Client: The target is a bacterial cold shock domain-containing protein: MSGTNGTNGNHLKGRVKWFNDQKGFGFITRENSPDVFVHHSAIRMEGFRTLREGEEVQFELLESPKGLQAVNVSRPD

The starting nanobody is: QVQLVESGGGLVQVGGSLRLSCVVSGSISNLYLVGWYRQAPGKRREMVADISFDDSIDYAGSVKGRFTISRDNAKKTSYLQMNNVKPEDTGVYYCRLRSSGDYWGQGTQVTVSS

Consultant: All structures and binding effects here are computed predictions, with no measurements behind them.

Client: Numbering each chain sequentially, the first trial changes the binder's asparagine 30 to leucine, arginine 98 to lysine and glycine 101 to aspartate. What happens?

Consultant: This is expected to enhance affinity, and becomes the baseline. In CDR3, Gly101 only grazes target Lys17, whereas Asp101 forms a salt bridge with it, a plausible source of the gain. Lys98 rests against target Trp18 as arginine does. In CDR1, Leu30 still touches target Lys66 but loses asparagine's hydrogen bond.

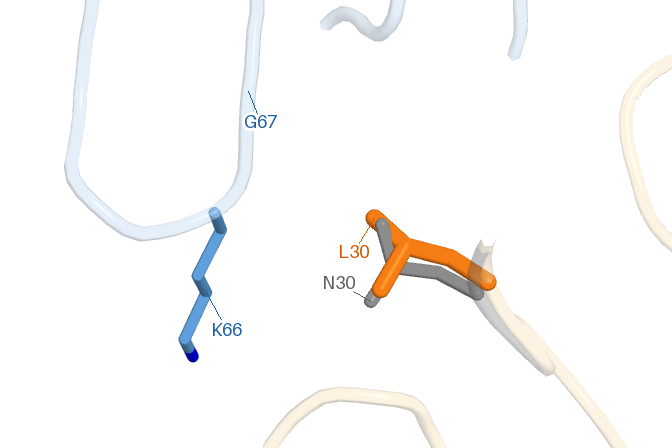
Asparagine 30 to leucine, with the old side chain gray, the new one orange, and target Lys66 and Gly67 blue. Only one of the repeated predictions is pictured each time, with dashes for its possible hydrogen bonds; the text follows the consensus of the predictions, so the two can differ.

Client: What about leucine 30 to serine, lysine 98 to glutamate and aspartate 101 to glycine?

Consultant: That is expected to reduce affinity, so the baseline stays. Ser30 hydrogen-bonds to the backbone of target Lys66, and Glu98 still meets target Trp18. However, Gly101 gives up the salt bridge to target Lys17, suggesting that this charge pairing is useful.

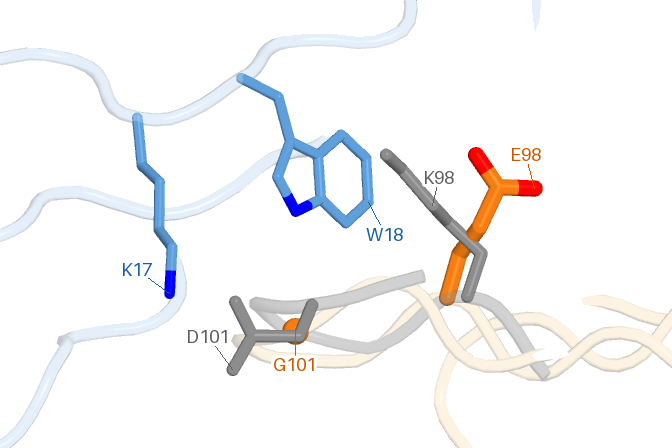
Lysine 98 to glutamate and aspartate 101 to glycine, with target Lys17 and Trp18.

Client: And leucine 30 to glycine, leucine 31 to phenylalanine and serine 56 to aspartate?

Consultant: These are predicted to be advantageous, and all join the baseline. Leu31 has no stable contact, but Phe31 nestles among target Phe27, Phe37, Lys66, Gly67 and Gln69, taking over the aromatic contacts of binder Tyr32. Gly30 bonds backbone to backbone with target Lys66, and its flexibility may help the ring settle. In CDR2, Asp56 gains packing and a backbone hydrogen bond with target Lys23.

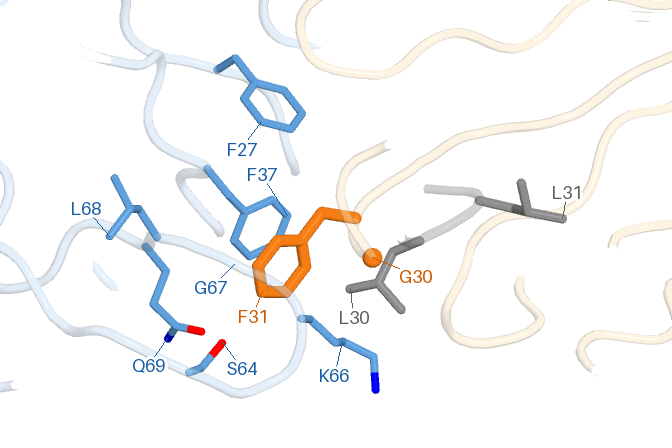
Leucine 31 to phenylalanine and leucine 30 to glycine near target Phe27, Phe37 and Lys66, with the old binder overlaid on the new pose.

Client: How do lysine 98 to tryptophan, serine 99 to alanine and serine 100 to glutamine fare?

Consultant: They are predicted to be severely damaging. Trp98 reaches target Asn20 as well as Trp18, and binder positions 99 and 100 keep their backbone hydrogen bonds. Gln100 loses serine's packing against target Phe27, so a longer side chain may fit poorly there.

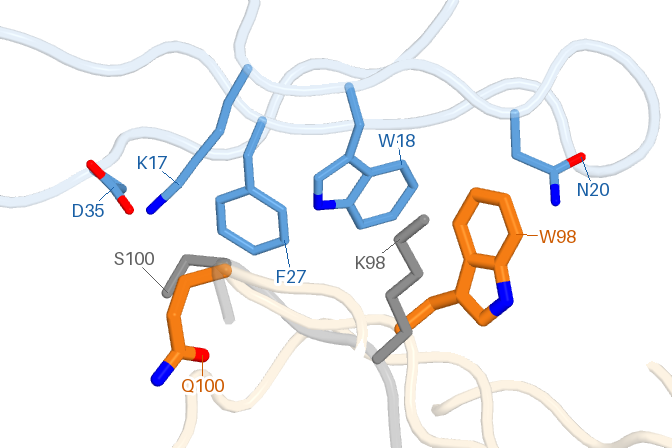
Serine 100 to glutamine and lysine 98 to tryptophan, with target Trp18, Asn20, Phe27 and Asp35.

Client: What of phenylalanine 31 to leucine, lysine 98 to glutamate and aspartate 101 to glycine?

Consultant: This trial is expected to reduce affinity sharply. Leu31 stays in place but no longer reaches target Phe27, Glu98 hardly meets target Trp18, and the salt bridge to target Lys17 disappears. Weakening CDR1 and CDR3 together may explain the size of the drop.

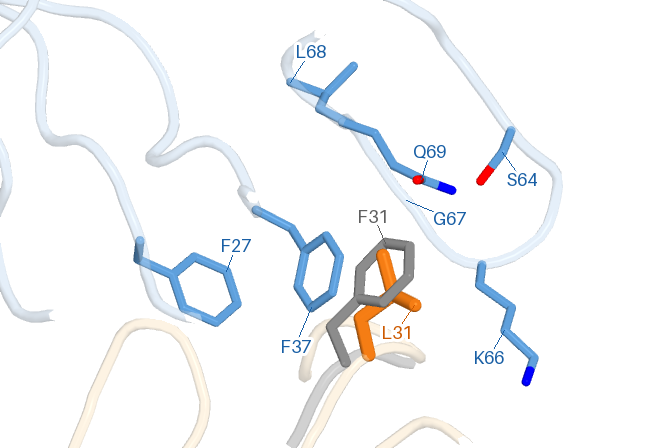
Phenylalanine 31 to leucine, with target Phe27, Phe37, Lys66 and Gln69.

Client: Suppose phenylalanine 31 to leucine comes with tyrosine 32 to serine and leucine 33 to threonine?

Consultant: That combination is predicted to be damaging. Leu31 again misses target Phe27, while binder Thr33 and Asp56 lose hold of target Lys23. The smaller side chains probably cover this surface less well.

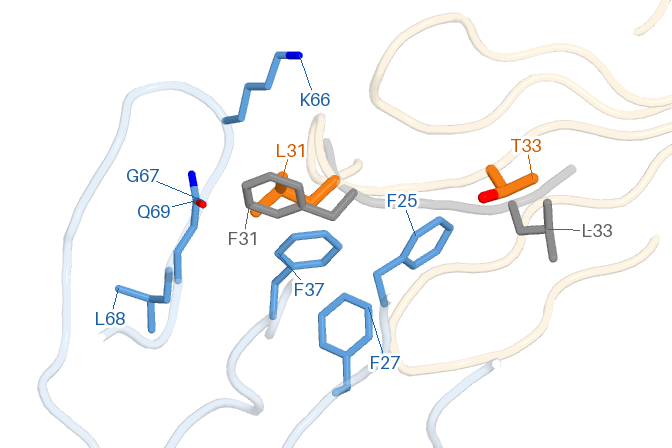
Phenylalanine 31 to leucine and leucine 33 to threonine, with target Phe25, Phe27 and Phe37.

Client: And serine 29 to tryptophan, tyrosine 32 to asparagine and serine 99 to valine?

Consultant: These are predicted to be tolerated, with no clear gain, so the baseline stands. Val99 keeps the hydrogen bond to target Trp18, which uses the binder's backbone, and Tyr32 has little contact to lose. Trp29 and Gly30 lose their bonds to target Lys66, and Phe31 leaves target Phe27, but new hydrogen bonds from binder Ser100 may compensate.

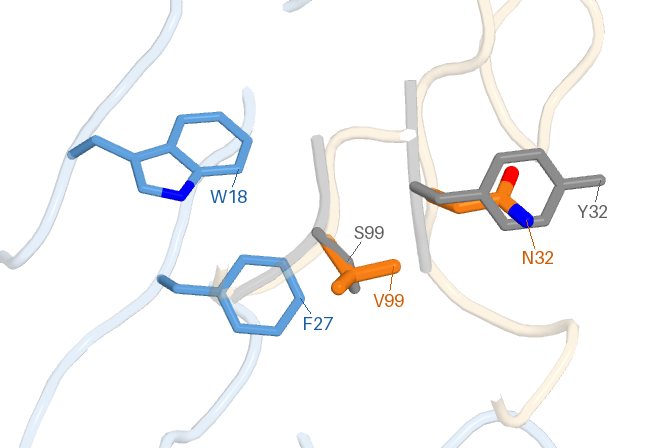
Serine 99 to valine and tyrosine 32 to asparagine, with target Trp18 and Phe27.

Client: What follows from glycine 30 to serine, aspartate 56 to tyrosine and lysine 98 to tyrosine?

Consultant: A large reduction in affinity is expected. Tyr98 adds a hydrogen bond to target Asn20, but the binder's Ser29 and Ser30 lack the baseline's bonds to target Lys66. Tyr56 only brushes target Lys23, and removes a negative charge that probably suits that lysine.

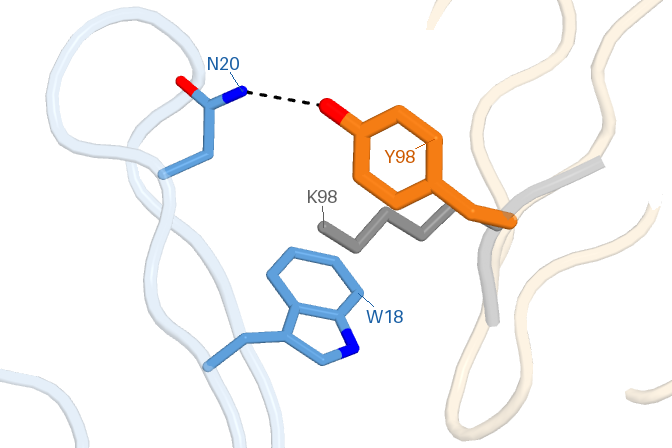
Lysine 98 to tyrosine, with target Trp18 and Asn20.

Client: How about glycine 30 to serine, phenylalanine 31 to leucine and serine 52 to valine?

Consultant: The set is predicted to be strongly damaging. Val52 keeps target Phe25 and adds Lys23, but Leu31 holds none of phenylalanine's contacts, and Asp56 loses its hydrogen bond. The extra CDR2 packing apparently cannot make up for this.

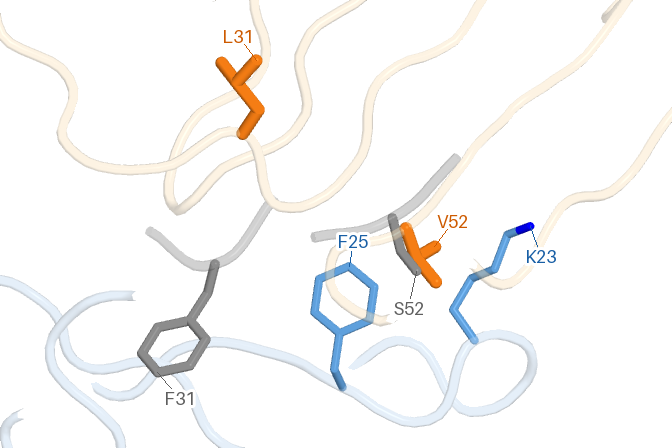
Phenylalanine 31 to leucine and serine 52 to valine, with target Lys23 and Phe25 and the old binder overlaid on the new pose.

Client: And glycine 30 to serine, phenylalanine 31 to proline and aspartate 56 to threonine?

Consultant: Affinity is expected to stay about level, and the baseline is kept. Pro31 touches target Phe37 while Ser30 takes up target Phe27, perhaps sharing phenylalanine's role. Thr56 loses target Lys23, though, so the contacts do not fully explain the tolerance.

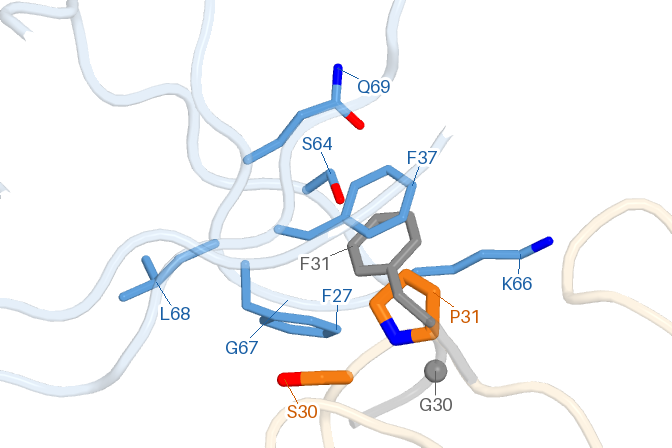
Phenylalanine 31 to proline and glycine 30 to serine, with target Phe27, Phe37 and Lys66.

Client: What do phenylalanine 53 to arginine, aspartate 58 to glycine and serine 99 to asparagine do?

Consultant: They are expected to reduce affinity greatly, and the complex cannot be modelled reliably. In the baseline, Phe53 lies against target Phe25, Phe37 and Lys66, and Asp58 forms a salt bridge with target Lys23. Putting a positive charge beside Lys66 while deleting that bridge is a plausible cause.

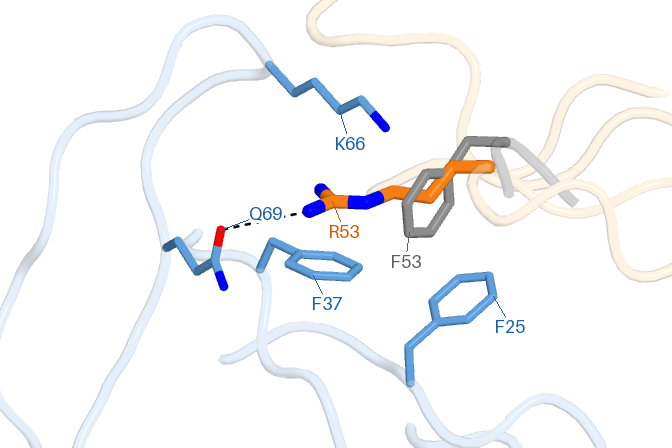
Phenylalanine 53 to arginine, with target Phe25, Phe37, Lys66 and Gln69.

Client: What about glycine 30, aspartate 56 and serine 100, each to tryptophan?

Consultant: This is predicted to be highly damaging, with no dependable binding arrangement. The original residues are small and hydrogen-bond through their backbones to target Lys66, Lys23 and Lys17, respectively. Bulky rings may prevent so close an approach.

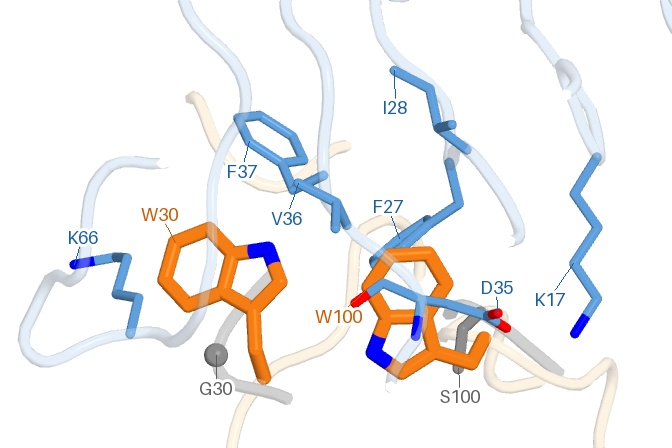
Serine 100 and glycine 30 to tryptophan, overlaid on the baseline pose near target Lys17, Phe27, Asp35 and Lys66.

Client: And glycine 30 to serine, phenylalanine 31 to leucine and serine 99 to threonine?

Consultant: Reduced affinity is expected. Thr99 preserves the backbone bond to target Trp18, but Ser30 only skims target Lys66 and Leu31 disengages. Binder Tyr32 takes up target Phe25, Phe27 and Phe37, apparently an incomplete substitute.

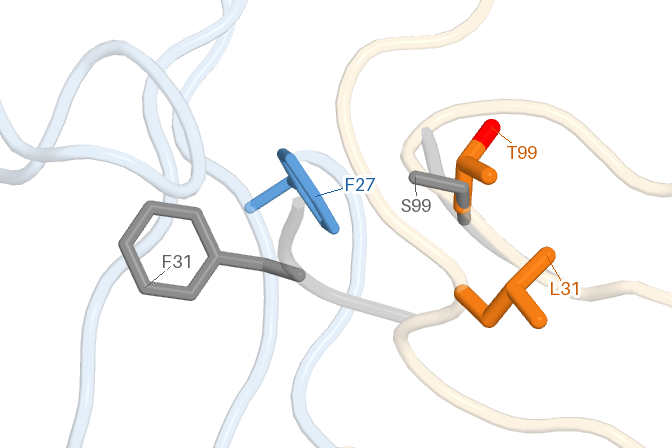
Phenylalanine 31 to leucine and serine 99 to threonine, with target Phe27 and the old binder overlaid on the new pose.

Client: How do tyrosine 32 to histidine, leucine 33 to glutamine and serine 100 to aspartate turn out?

Consultant: They are predicted to be very damaging, and the binder's placement is too uncertain to read contacts. Baseline Ser100 sits against target Asp35, so aspartate could be repelled. Leu33's packing with target Lys23 may also suffer.

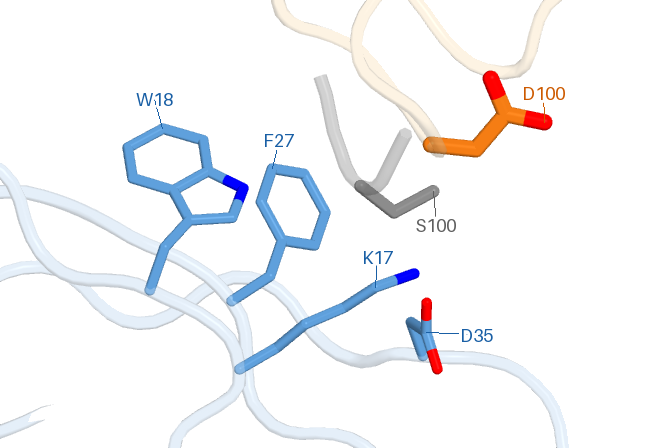
Serine 100 to aspartate, overlaid on the baseline pose near target Lys17, Trp18, Phe27 and Asp35.

Client: What of serine 29 to glutamine, aspartate 56 to threonine and lysine 98 to arginine?

Consultant: Together they are expected to reduce affinity steeply. Arg98 still meets target Trp18, but the binder shifts. Gln29 and Gly30 lose their bonds to target Lys66, Phe31 leaves target Phe27 and Phe37, and Thr56 leaves target Lys23. Even modest edits can evidently unsettle their neighbours when combined.

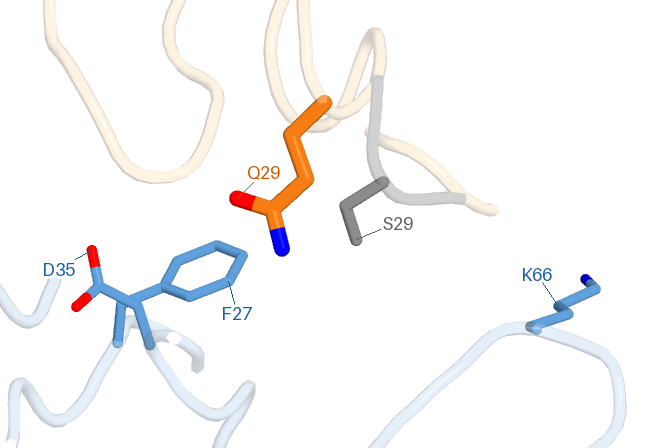
Serine 29 to glutamine, with target Phe27, Asp35 and Lys66.

Client: And glycine 30 to glutamine, phenylalanine 31 to leucine and serine 100 to leucine?

Consultant: That trial is predicted to be severely damaging. Neither Gln30 nor Leu31 keeps a lasting contact. Leu100 retains the backbone bond to target Lys17 but loses target Asp35, a charged neighbour that probably suits serine better.

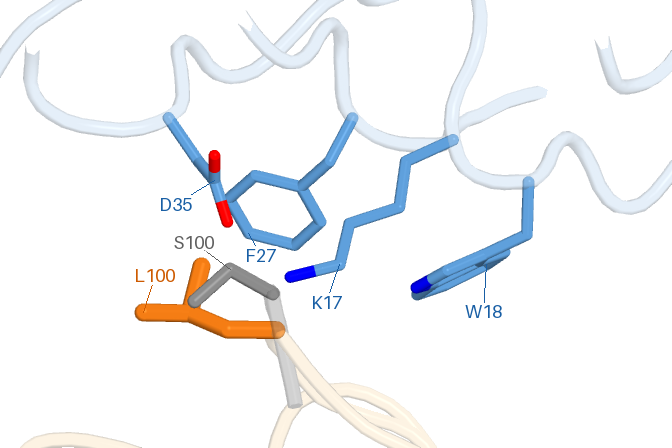
Serine 100 to leucine, with target Lys17, Trp18, Phe27 and Asp35.

Client: What happens with glycine 30 to arginine, phenylalanine 31 to leucine and lysine 98 to glutamate?

Consultant: These are expected to reduce affinity. Arg30 touches target Lys66 without glycine's backbone bond, and Leu31 cedes target Phe27 and Phe37 to binder Tyr32. Glu98 remains against target Trp18, so the visible losses lie mainly around CDR1.

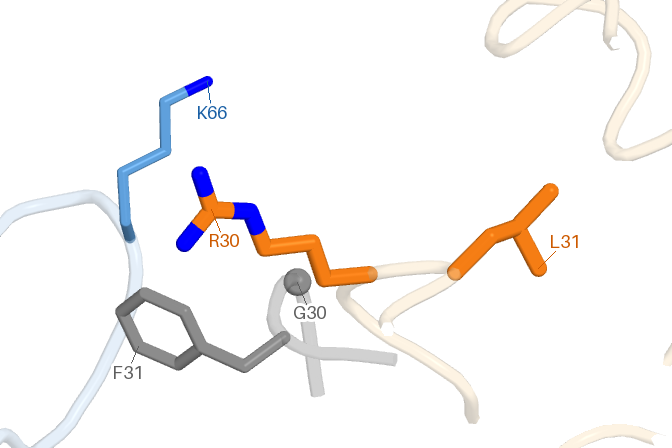
Phenylalanine 31 to leucine and glycine 30 to arginine, with target Lys66 and the old binder overlaid on the new pose.

Client: And phenylalanine 31 to methionine, tyrosine 32 to glycine and serine 100 to aspartate?

Consultant: A large loss of affinity is predicted. Met31 keeps target Phe37, Lys66 and Gln69 but misses Phe27 and Gly67. Asp100 retains serine's contacts while placing a negative charge beside target Asp35, which likely repels it.

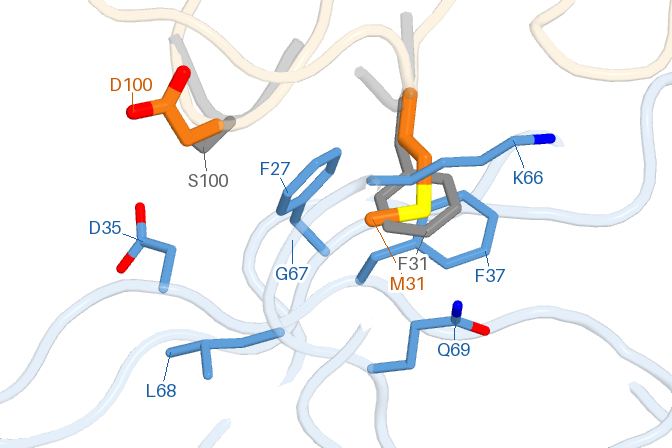
Phenylalanine 31 to methionine and serine 100 to aspartate, with target Phe27, Asp35 and Phe37.

Client: Which design is best overall?

Consultant: The baseline from the third trial, which differs from the start by Gly30, Phe31, Asp56, Lys98 and Asp101. These edits are expected to enhance affinity greatly, though confidence in the modelled interface is moderate. Its sequence is: QVQLVESGGGLVQVGGSLRLSCVVSGSISGFYLVGWYRQAPGKRREMVADISFDDDIDYAGSVKGRFTISRDNAKKTSYLQMNNVKPEDTGVYYCRLKSSDDYWGQGTQVTVSS

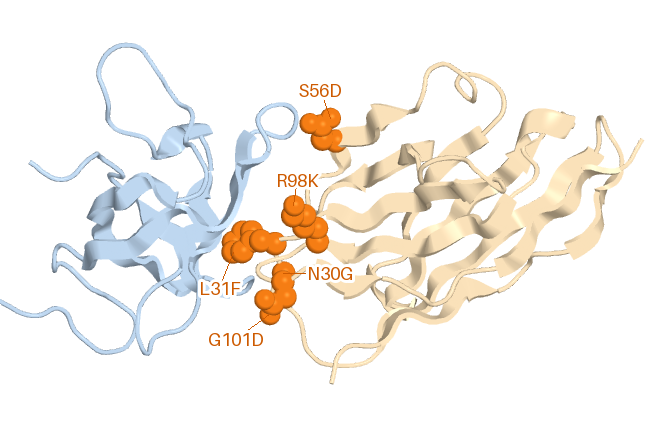
The whole final complex, with the target pale blue, the binder pale orange and side chains that differ from the start as orange spheres.

Client: So what does this target want from a binder?

Consultant: The edits come in groups, so individual roles are inferred. The predictions favor aromatic rings at binder positions 31 and 53, together covering target Phe25, Phe27 and Phe37. They also favor acidic partners for the target's lysines: binder Asp50, Asp56 and Asp58 around Lys23, and Asp101 opposite Lys17. Binder Lys98 suits target Trp18, while the small Gly30 and Ser100 bring the binder's backbone close to target Lys66 and Lys17.

Binder positions 29, 32 and 99 show some freedom, and proline 31 is tolerated alongside serine 30 and threonine 56. The predictions argue against swapping binder Phe31 for leucine or methionine, removing the salt bridges, putting glutamate or an aromatic ring at position 98, and especially adding bulk or negative charge at position 100, beside target Asp35.